Target, a LuxR family two-component transcriptional regulator from Hyphomicrobiales: MEGAAARPSELPIVTLVDDDARVREAMENLLCSVGIDTVSFASAREVIEATLPDRPGCFVLDVRMPGLSGLDLQDHLLKQGNHTPVIFLTAHGDIAMSVEAMKAGAKDFLTKPVRDQTFLDAVSRAISADLERREAQTNSQKHIALYQGLTARERQVLRFVVEGSLNKQIGFELGISEVTVKLHRSNMMKKMQVTTFNQLFTAWQALPSHIRENVE

Starting design, a 94-residue minibinder: MSIEELLEEMRRKDPRRIERQIRELRSALSSGEDSSRRIAYLLYPLRLHLAIFARSVDQSSGSKSKSRAFRFARSAMAALKRLLARFRHHHHHH

Here is the predicted structure of the unmutated complex.
């Protein structure tokens, strides 16, 4: 089970995409000055064709690029299930595209030339958001795995418990004794690694809705 | 400089973000559970925030002020790295 300290390959990385080599070099140097790893690409197509590192981070995209735009790339990443935050960096006069980008879920939108501190602050917030997103995803996956380790009967008991049913009511609904309900409830709580109703309810709410809807 | 003094300095700049980060870090540290990955993920934003803060001070201050603030930030970063290393060492030896 992975729970060890962060390895160097798990450190955040910023992916820069801009067709201007001078912009890429300037941004790489700036990010390096505060210890942030980078990888850069000259086009959206290069990103699509690459094997991207599975590391926390963010994308910094130019909005206007030859071929596929930064907006096209953002859409592609989302369709591939890549939810890494996106910051757009663009030339003055792209206000309409900035509105479209933010409606599409971009983390931030910055106009060139951008002040160093403004850029670094935006990147820092995006990295923090991605770390939080990944932690929440890991916690959800943990709860799913624990839930999948329950027997069918234990899952049924869990459902009634989080709905507020009493042990006697659960026994009636399932056609089993109250003593048997208490046993299933105890085992279920142990397997879910919780000791209180509030902990159980929190774990239940962290499960994807399709799992909660399919309890039979 | 102590880790607490570092966190208080950073709290002044962005109190809501820093307060949440400190609360989460204290909770993770006090739980006693193996959470080395979580501790590293909580510490990285703080380390990054400090590096950005140090850069900000270096660019906006005179030579003497830059030197003092830069040494302050480096000392705080070293303390944070030692804290992180102690958690990795503890979890390795359980």
């Amino acid at each position: 089970m992975e729970g060890a300290a962060a390895r160097p390959s798990e450190l955040p990385i910023v992916t820069l995409v801009d067709d201007d080599a001078r912009v890429r070099e300037a941004m790489e140097n700036l990010l390096c000055s505060v210890g942030i790893d980078t990888v850069s690409f000259a086009s959206a197509r290069e990103v699509i064709e690459a094997t991207l590192p599975d590391r926390p981070g963010c994308f910094v995209l130019d909005v206007r690029m030859p071929g596929l735009s930064g907006l096209d790339l953002q859409d592609h990443l989302l369709k591939q299930g890549n939810h890494t935050p996106v910051i757009f960096l663009t030339a003055h006069g792209d206000i309409a595209m900035s509105v479209e980008a933010m409606k599409a879920g971009a983390k931030d939108f910055l106009t060139k030339p951008v002040r160093d501190q403004t850029f670094l602050d935006a990147v820092s917030r995006a990295i923090s958001a991605d770390l939080e997103r990944r932690e929440a995803q890991t916690n959800s996956q943990k709860h799913i795995a624990l839930y999948q380790g329950l027997t069918a009967r234990e899952r049924q008991v869990l459902r009634f418990v989080v709905e507020g049913s009493l042990n006697k009511q659960i026994g009636f609904e399932l056609g089993i004794s109250e003593v048997t309900v208490k046993l299933h409830r105890s085992n279920m709580m142990k397997k879910m690694q919780v000791t209180t109703f509030n902990q159980l309810f929190t774990a239940w709410q962290a499960l994807p809705s399709h799992i909660r809807e399919n309890v039979e | 400089m102590s880790i607490e003094e570092l966190l208080e300095e950073m709290r002044r700049k962005d109190p809501r973000r820093i307060e949440r980060q400190i609360r989460e870090l204290r909770s993770a540290l006090s739980s006693g559970e193996d959470s080395s990955r979580r501790i590293a993920y909580l510490l990285y934003p703080l380390r990054l925030h400090l590096a950005i803060f140090a850069r900000s001070v270096d660019q906006s201050s005179g030579s003497k002020s830059k030197s003092r603030a830069f040494r302050f930030a480096r000392s705080a970063m070293a303390a944070l790295k030692r804290l992180l290393a102690r958690f990795r060492h503890h979890h390795h030896h359980h």

The site combined a largely nonpolar patch on the target (loop residues P12 and I36, helical residues V34, L120, I127 and L131) with polar and acidic neighbors. From binder helix 3, Y41, Y44, P45, L48 and I52 covered this patch, while R38 and R55 formed salt bridges with target E135 and D116, respectively. From helix 2, R17 hydrogen-bonded to target S124 and R20 paired with target E132. All structures and binding outcomes were predicted from modeled interfaces rather than measured. Each mutant was compared with the parent sequence, the best design up to that point.

Relative to the starting design, Y44W+R55N made a poorer predicted binder. In helix 3, Y44 had rested against target P12 and I127, and R55 had touched target V34 and L120 while pairing with D116. The mutant could not be docked reliably and was discarded. Tryptophan may have been too bulky, or asparagine, short and neutral, unable to replace the salt bridge.

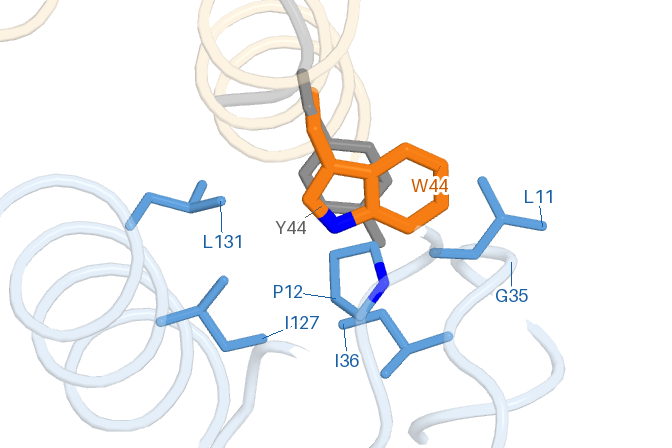
Y44W near target P12, I36 and I127, with the old side chain in gray, the new one in orange and target residues in blue. Each close-up shows one of several predicted models, with close polar atoms joined by dashes; the text goes by what most predictions agree on, which may be fewer bonds.

Introduced into the same parent, I3A+R17E was a predicted setback and gave no dependable complex. I3, in helix 1, had no persistent target contact, whereas R17 had bonded to target S124. Glutamate would have reversed the charge beside target R125, but a smaller residue at position 3 might also have disturbed the binder's own packing.

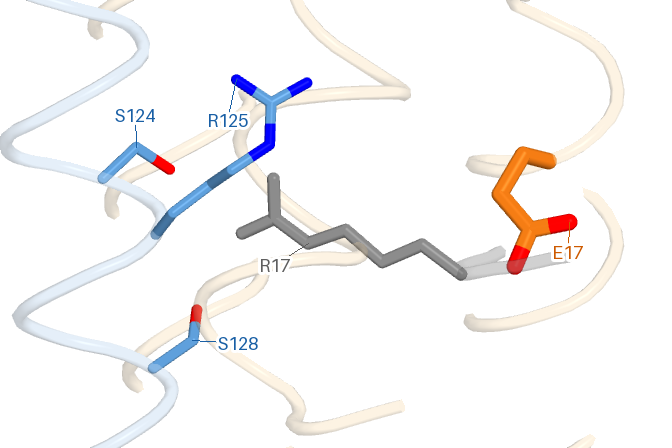
R17E laid onto the earlier pose, with target S124, R125 and S128.

The next mutant carried E33R+Y41L+S56A, and the predicted outcome was an improvement. In helix 3, Y41 had lain against target P56 and L131, whereas L41 met target L11, a natural aliphatic partner. Binder A56 settled against target Q117, which serine had only grazed. Loop position 33 made no lasting contact before or after. The pose shifted, bringing binder R37 against target E10. No single mutation could be credited, and all three entered the parent sequence.

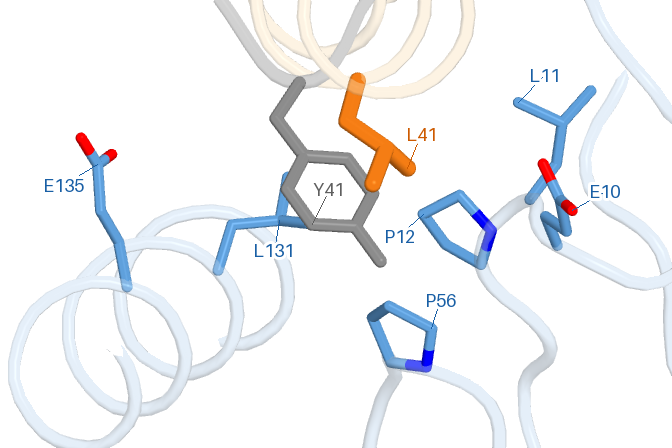
Y41L with target L11, P12, P56 and L131.

Compared with this parent, R37N+L48V+I52Y made a much poorer predicted binder, with no credible pose. All three positions lay in helix 3. R37 had formed a salt bridge with target E10, L48 had contacted target V34, I36 and S124, and I52 had covered target V34 and L120, with a backbone hydrogen bond to Q117. Losing the charge, shortening one hydrophobic side chain and enlarging another could each have spoiled the fit.

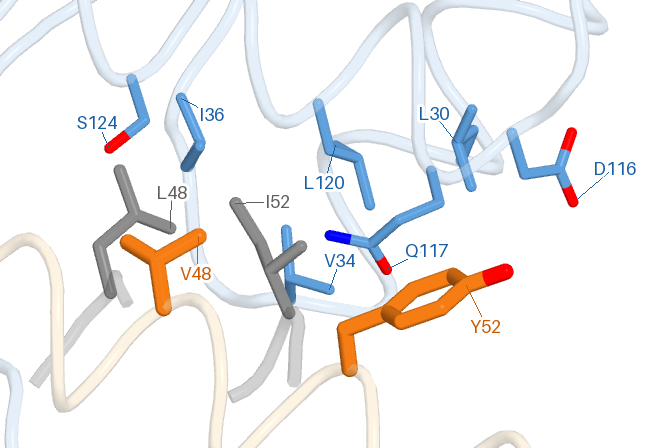
I52Y and L48V with target V34, I36, L120 and S124.

R38N+Y44W+I52D was a large setback for predicted binding and likewise left the binder's placement uncertain. It removed the R38 salt bridge to target E135, enlarged the ring lying on target L11, P12 and I127, and replaced the isoleucine facing target V34 and L120 with a carboxylate. Burying charge against nonpolar residues is generally costly, although that effect was not isolated.

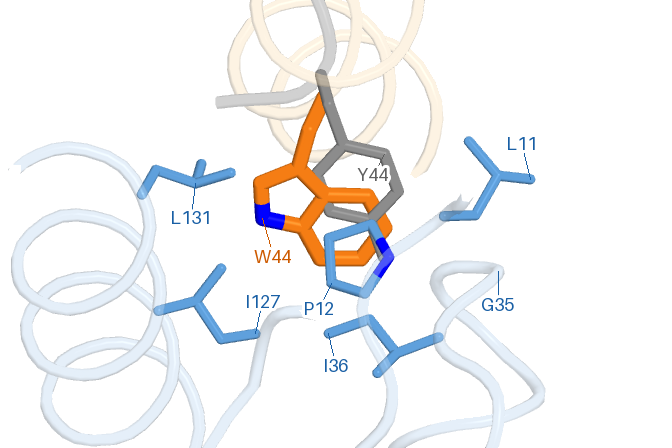
Y44W with target L11, P12, I36 and I127.

A40R+P45D was then introduced in helix 3, and predicted binding improved greatly. A40 had touched target A6, whereas R40 formed a salt bridge with target E10. D45 kept the proline's contact with target L131 and also met S128, hydrogen-bonding to it. Removing a proline may have steadied the helix as well. Binder R17 drew closer to target S124 and R125, while Y44 lost target I127, and A51 and I52 lost target V34. The new polar contacts plausibly outweighed these losses, and the pair was carried forward.

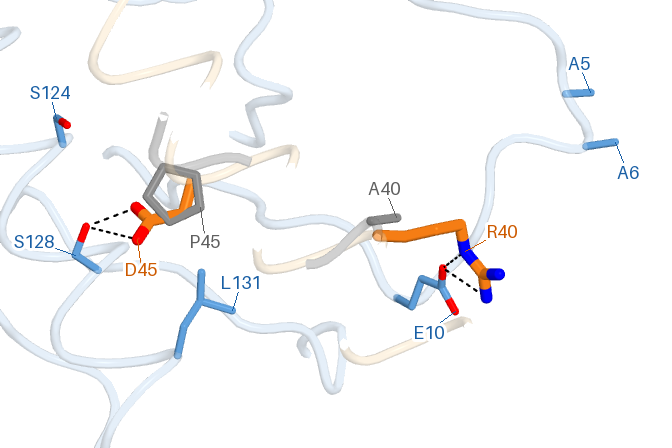
P45D and A40R with target A6, E10, S128 and L131.

Relative to the updated parent, R17Q weakened predicted binding. R17 had hydrogen-bonded to target S124 and S128, despite lying near the like-charged target R125. The shorter glutamine held no stable contact. Salt bridges from binder D14 to target R125 and from binder R20 to target E132 also disappeared, although binder H49 gained contacts with target S124 and S128. In this pose, arginine appeared to support the surrounding polar network, and it was retained.

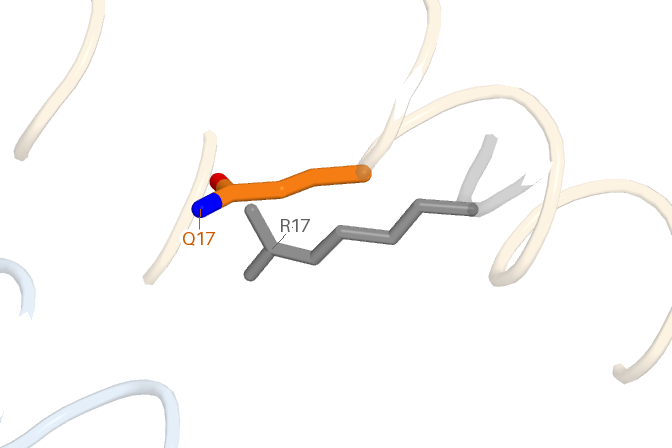
R17Q, with the old binder laid onto the new pose and no target residue close enough to be drawn.

M10Q, in helix 1, was an improvement for predicted binding and joined the parent sequence. Neither side chain contacted the target consistently, but the pose moved. Binder R47 gained a hydrogen bond to the backbone of target V34, and H49 engaged target S124 and S128. Meanwhile, R17 lost its bonds to target S124, and D14 its salt bridge to target R125. The benefit seemed indirect, and the contacts did not reveal how the mutation caused it.

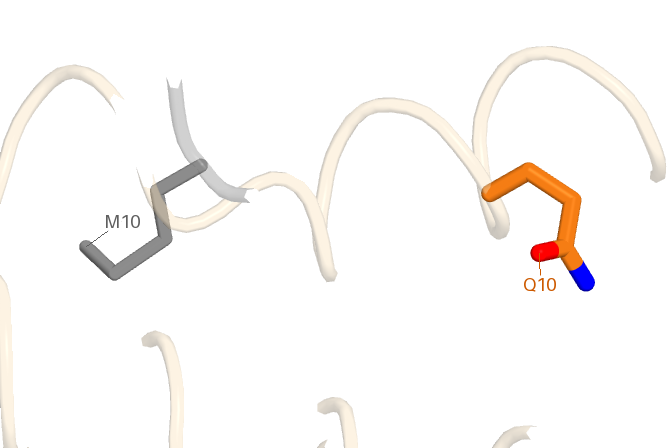
M10Q, with the old binder laid onto the new pose and no target residue near enough to appear.

A further mutant carried E8Q+R33K+R55S, and predicted binding declined sharply, with no reliable pose. E8, in helix 1, had made no regular contact, and R33 had only brushed target Q199. R55, however, had paired with target D116, hydrogen-bonded to Q117 and lain along L120. Serine offered neither its reach nor its charge, making this the likeliest cause.

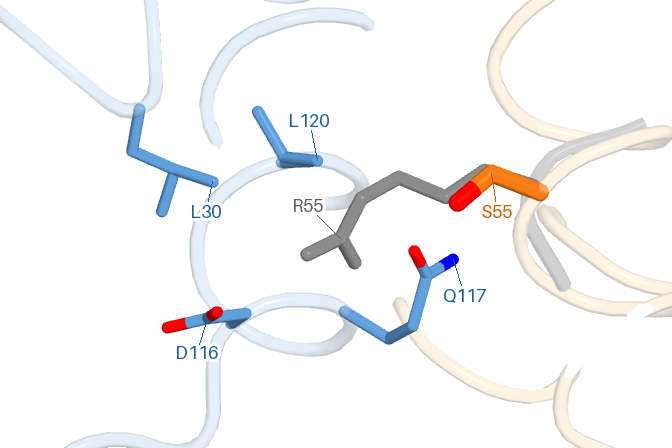
R55S laid onto the earlier pose, with target D116, Q117 and L120.

Against the same parent, R12G+D45W+I52Y made a far poorer predicted binder that could not be placed with confidence. R12 had no stable target contact, though glycine could have loosened helix 1. D45 had bonded to target S128 beside L131, and I52 had rested on target L120. Large aromatic rings may have crowded both positions.

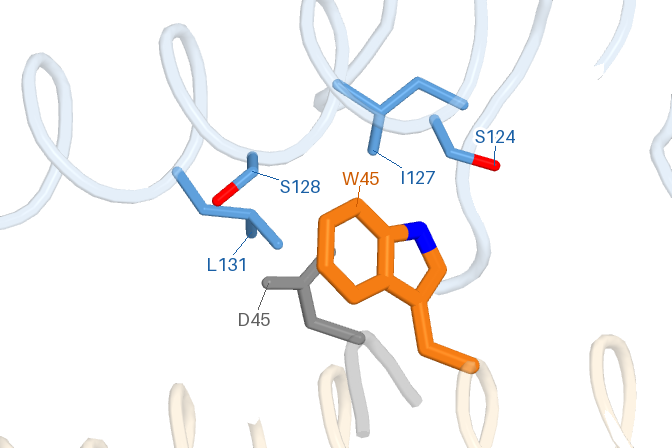
D45W with target S124, I127, S128 and L131.

Introduced alone, K13Q was essentially neutral for predicted binding and was not adopted. Neither residue at this helix 1 position engaged the target steadily, consistent with the charge being dispensable.

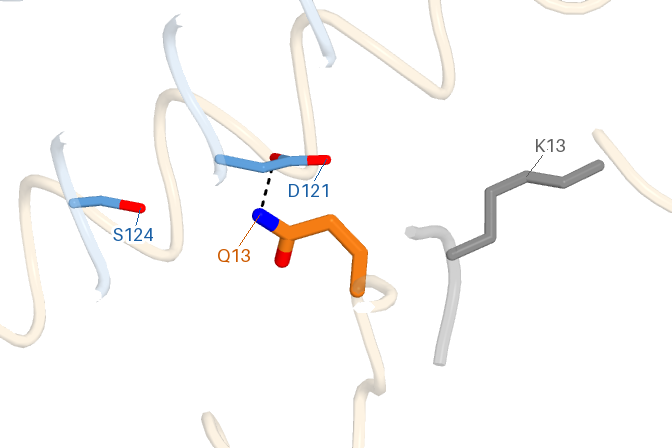
K13Q, with the old binder laid onto the new pose, and target D121 and S124.

With R12L+R17H+R55T, the predicted outcome was a steep decline, and no trustworthy complex emerged. R12 had made no lasting contact, and R17 by now only skimmed target S128. The probable cost was the loss of R55 from target D116, Q117 and L120, although position 55 was never changed alone.

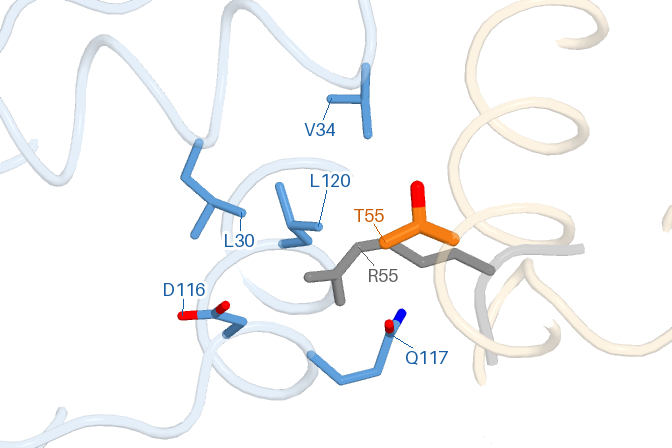
R55T with target D116, Q117 and L120.

Relative to the parent sequence, R17E+R38W+S75R made a much weaker predicted binder. R38 had formed salt bridges with both target E132 and E135, whereas W38 lay against target L131 and E135 without complementing the acidic pair. E17 lost the arginine's marginal contact with target S128, and position 75, in helix 4, made none in either form. Binder R20 regained its bridge to target E132, but R47 lost its bond to target V34.

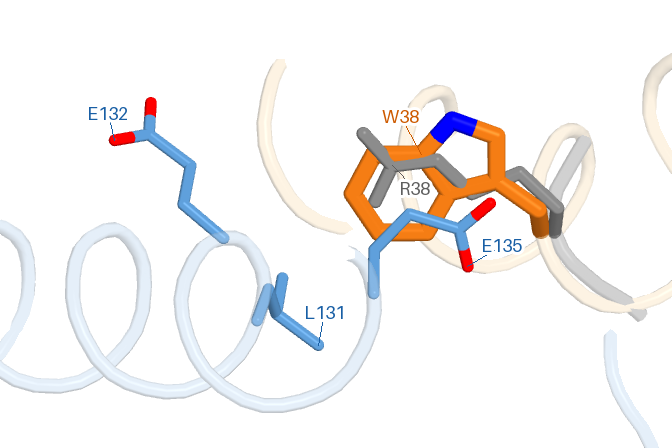
R38W with target L131, E132 and E135.

Y44F+D45Y+Q59I, all in helix 3, was a major predicted setback. The pose shifted, and F44 kept target P12 while exchanging L11 for I36 and I127. Y45 still hydrogen-bonded to target S128 and touched L131, and position 59 remained marginal near target Q117. Binder E9 gained a salt bridge to target R115, while R38 and H49 lost packing against target E135 and S124, respectively. These contacts did not clearly explain so large a decline.

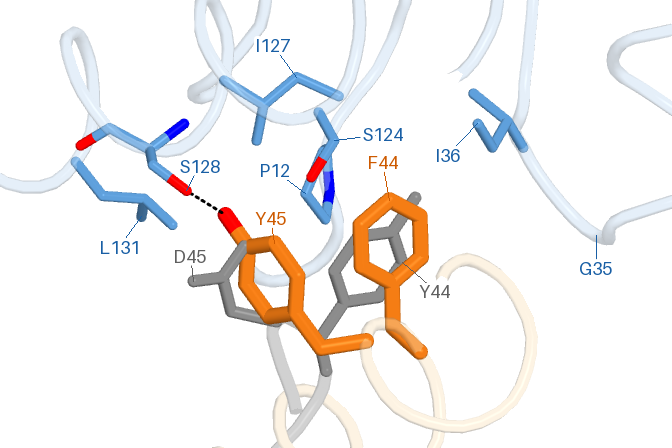
D45Y and Y44F with target P12, I36, I127, S128 and L131.

E24K+R38W was introduced next, and predicted binding fell markedly. K24, in helix 2, formed a salt bridge with target E132 where glutamate had made no steady contact. W38 again traded the arginine's salt bridges for packing against target L131 and E135. Binder R47 and H49 lost their hydrogen bonds to target V34 and S128, respectively. Both R38W mutants thus pointed to a need for positive charge at position 38, which K24 apparently could not replace.

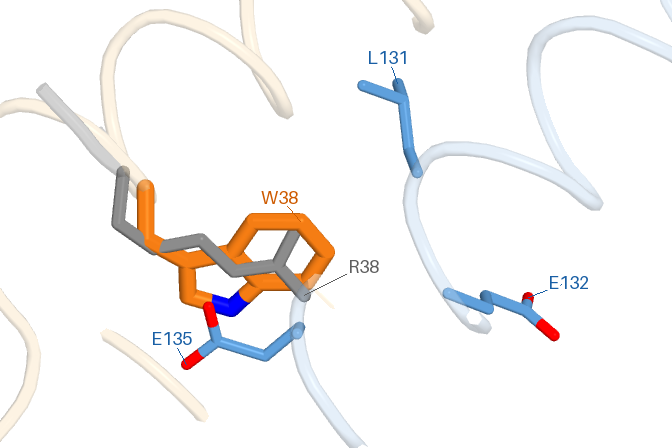
R38W beside target L131, E132 and E135.

Relative to the parent sequence, H49K made a roughly equivalent predicted binder and was not kept. In helix 3, H49 had touched target S124 and hydrogen-bonded to S128, and K49 bonded to both serines. Binder R55 gained packing against target D116, while D45 lost it against target S128. Either polar side chain seemed adequate.

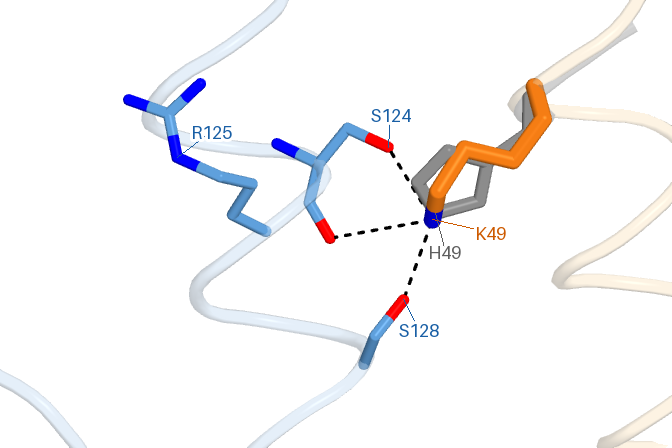
H49K with target S124, R125 and S128.

The best design carried M10Q+E33R+A40R+Y41L+P45D+S56A and was predicted to bind far better than the starting design, with a confidently modeled interface.

Final sequence: MSIEELLEEQRRKDPRRIERQIRELRSALSSGRDSSRRIRLLLYDLRLHLAIFARAVDQSSGSKSKSRAFRFARSAMAALKRLLARFRHHHHHH

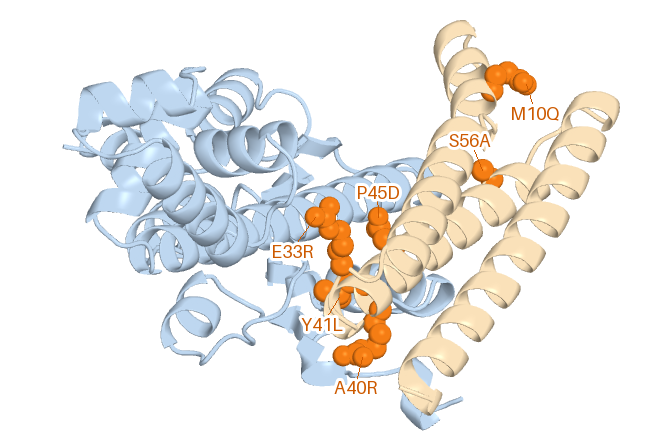
The whole final complex, with the target in pale blue, the binder in pale orange and side chains differing from the start as orange spheres.

Overall, the predictions favored an interface carried by binder helix 3, with a nonpolar center and charged edges. The center placed L41 on target L11 and L131, Y44 on L11 and P12, L48 on V34, I36 and S124, and I52 on L120, with a small A56 against target Q117. Arginines at binder positions 38, 40 and 55 met target E132/E135, E10 and D116, respectively, and R47 reached the backbone of target V34. The target's serines suited polar partners, namely aspartate at binder position 45 and histidine or lysine at 49. Away from the interface, glutamine was preferred to methionine at binder position 10. The predictions disfavored mutants that removed R38 or R55, put tryptophan at 44 or a large aromatic residue at 45, shortened L48, or placed tyrosine or aspartate at 52, although these preferences were inferred from combined mutations.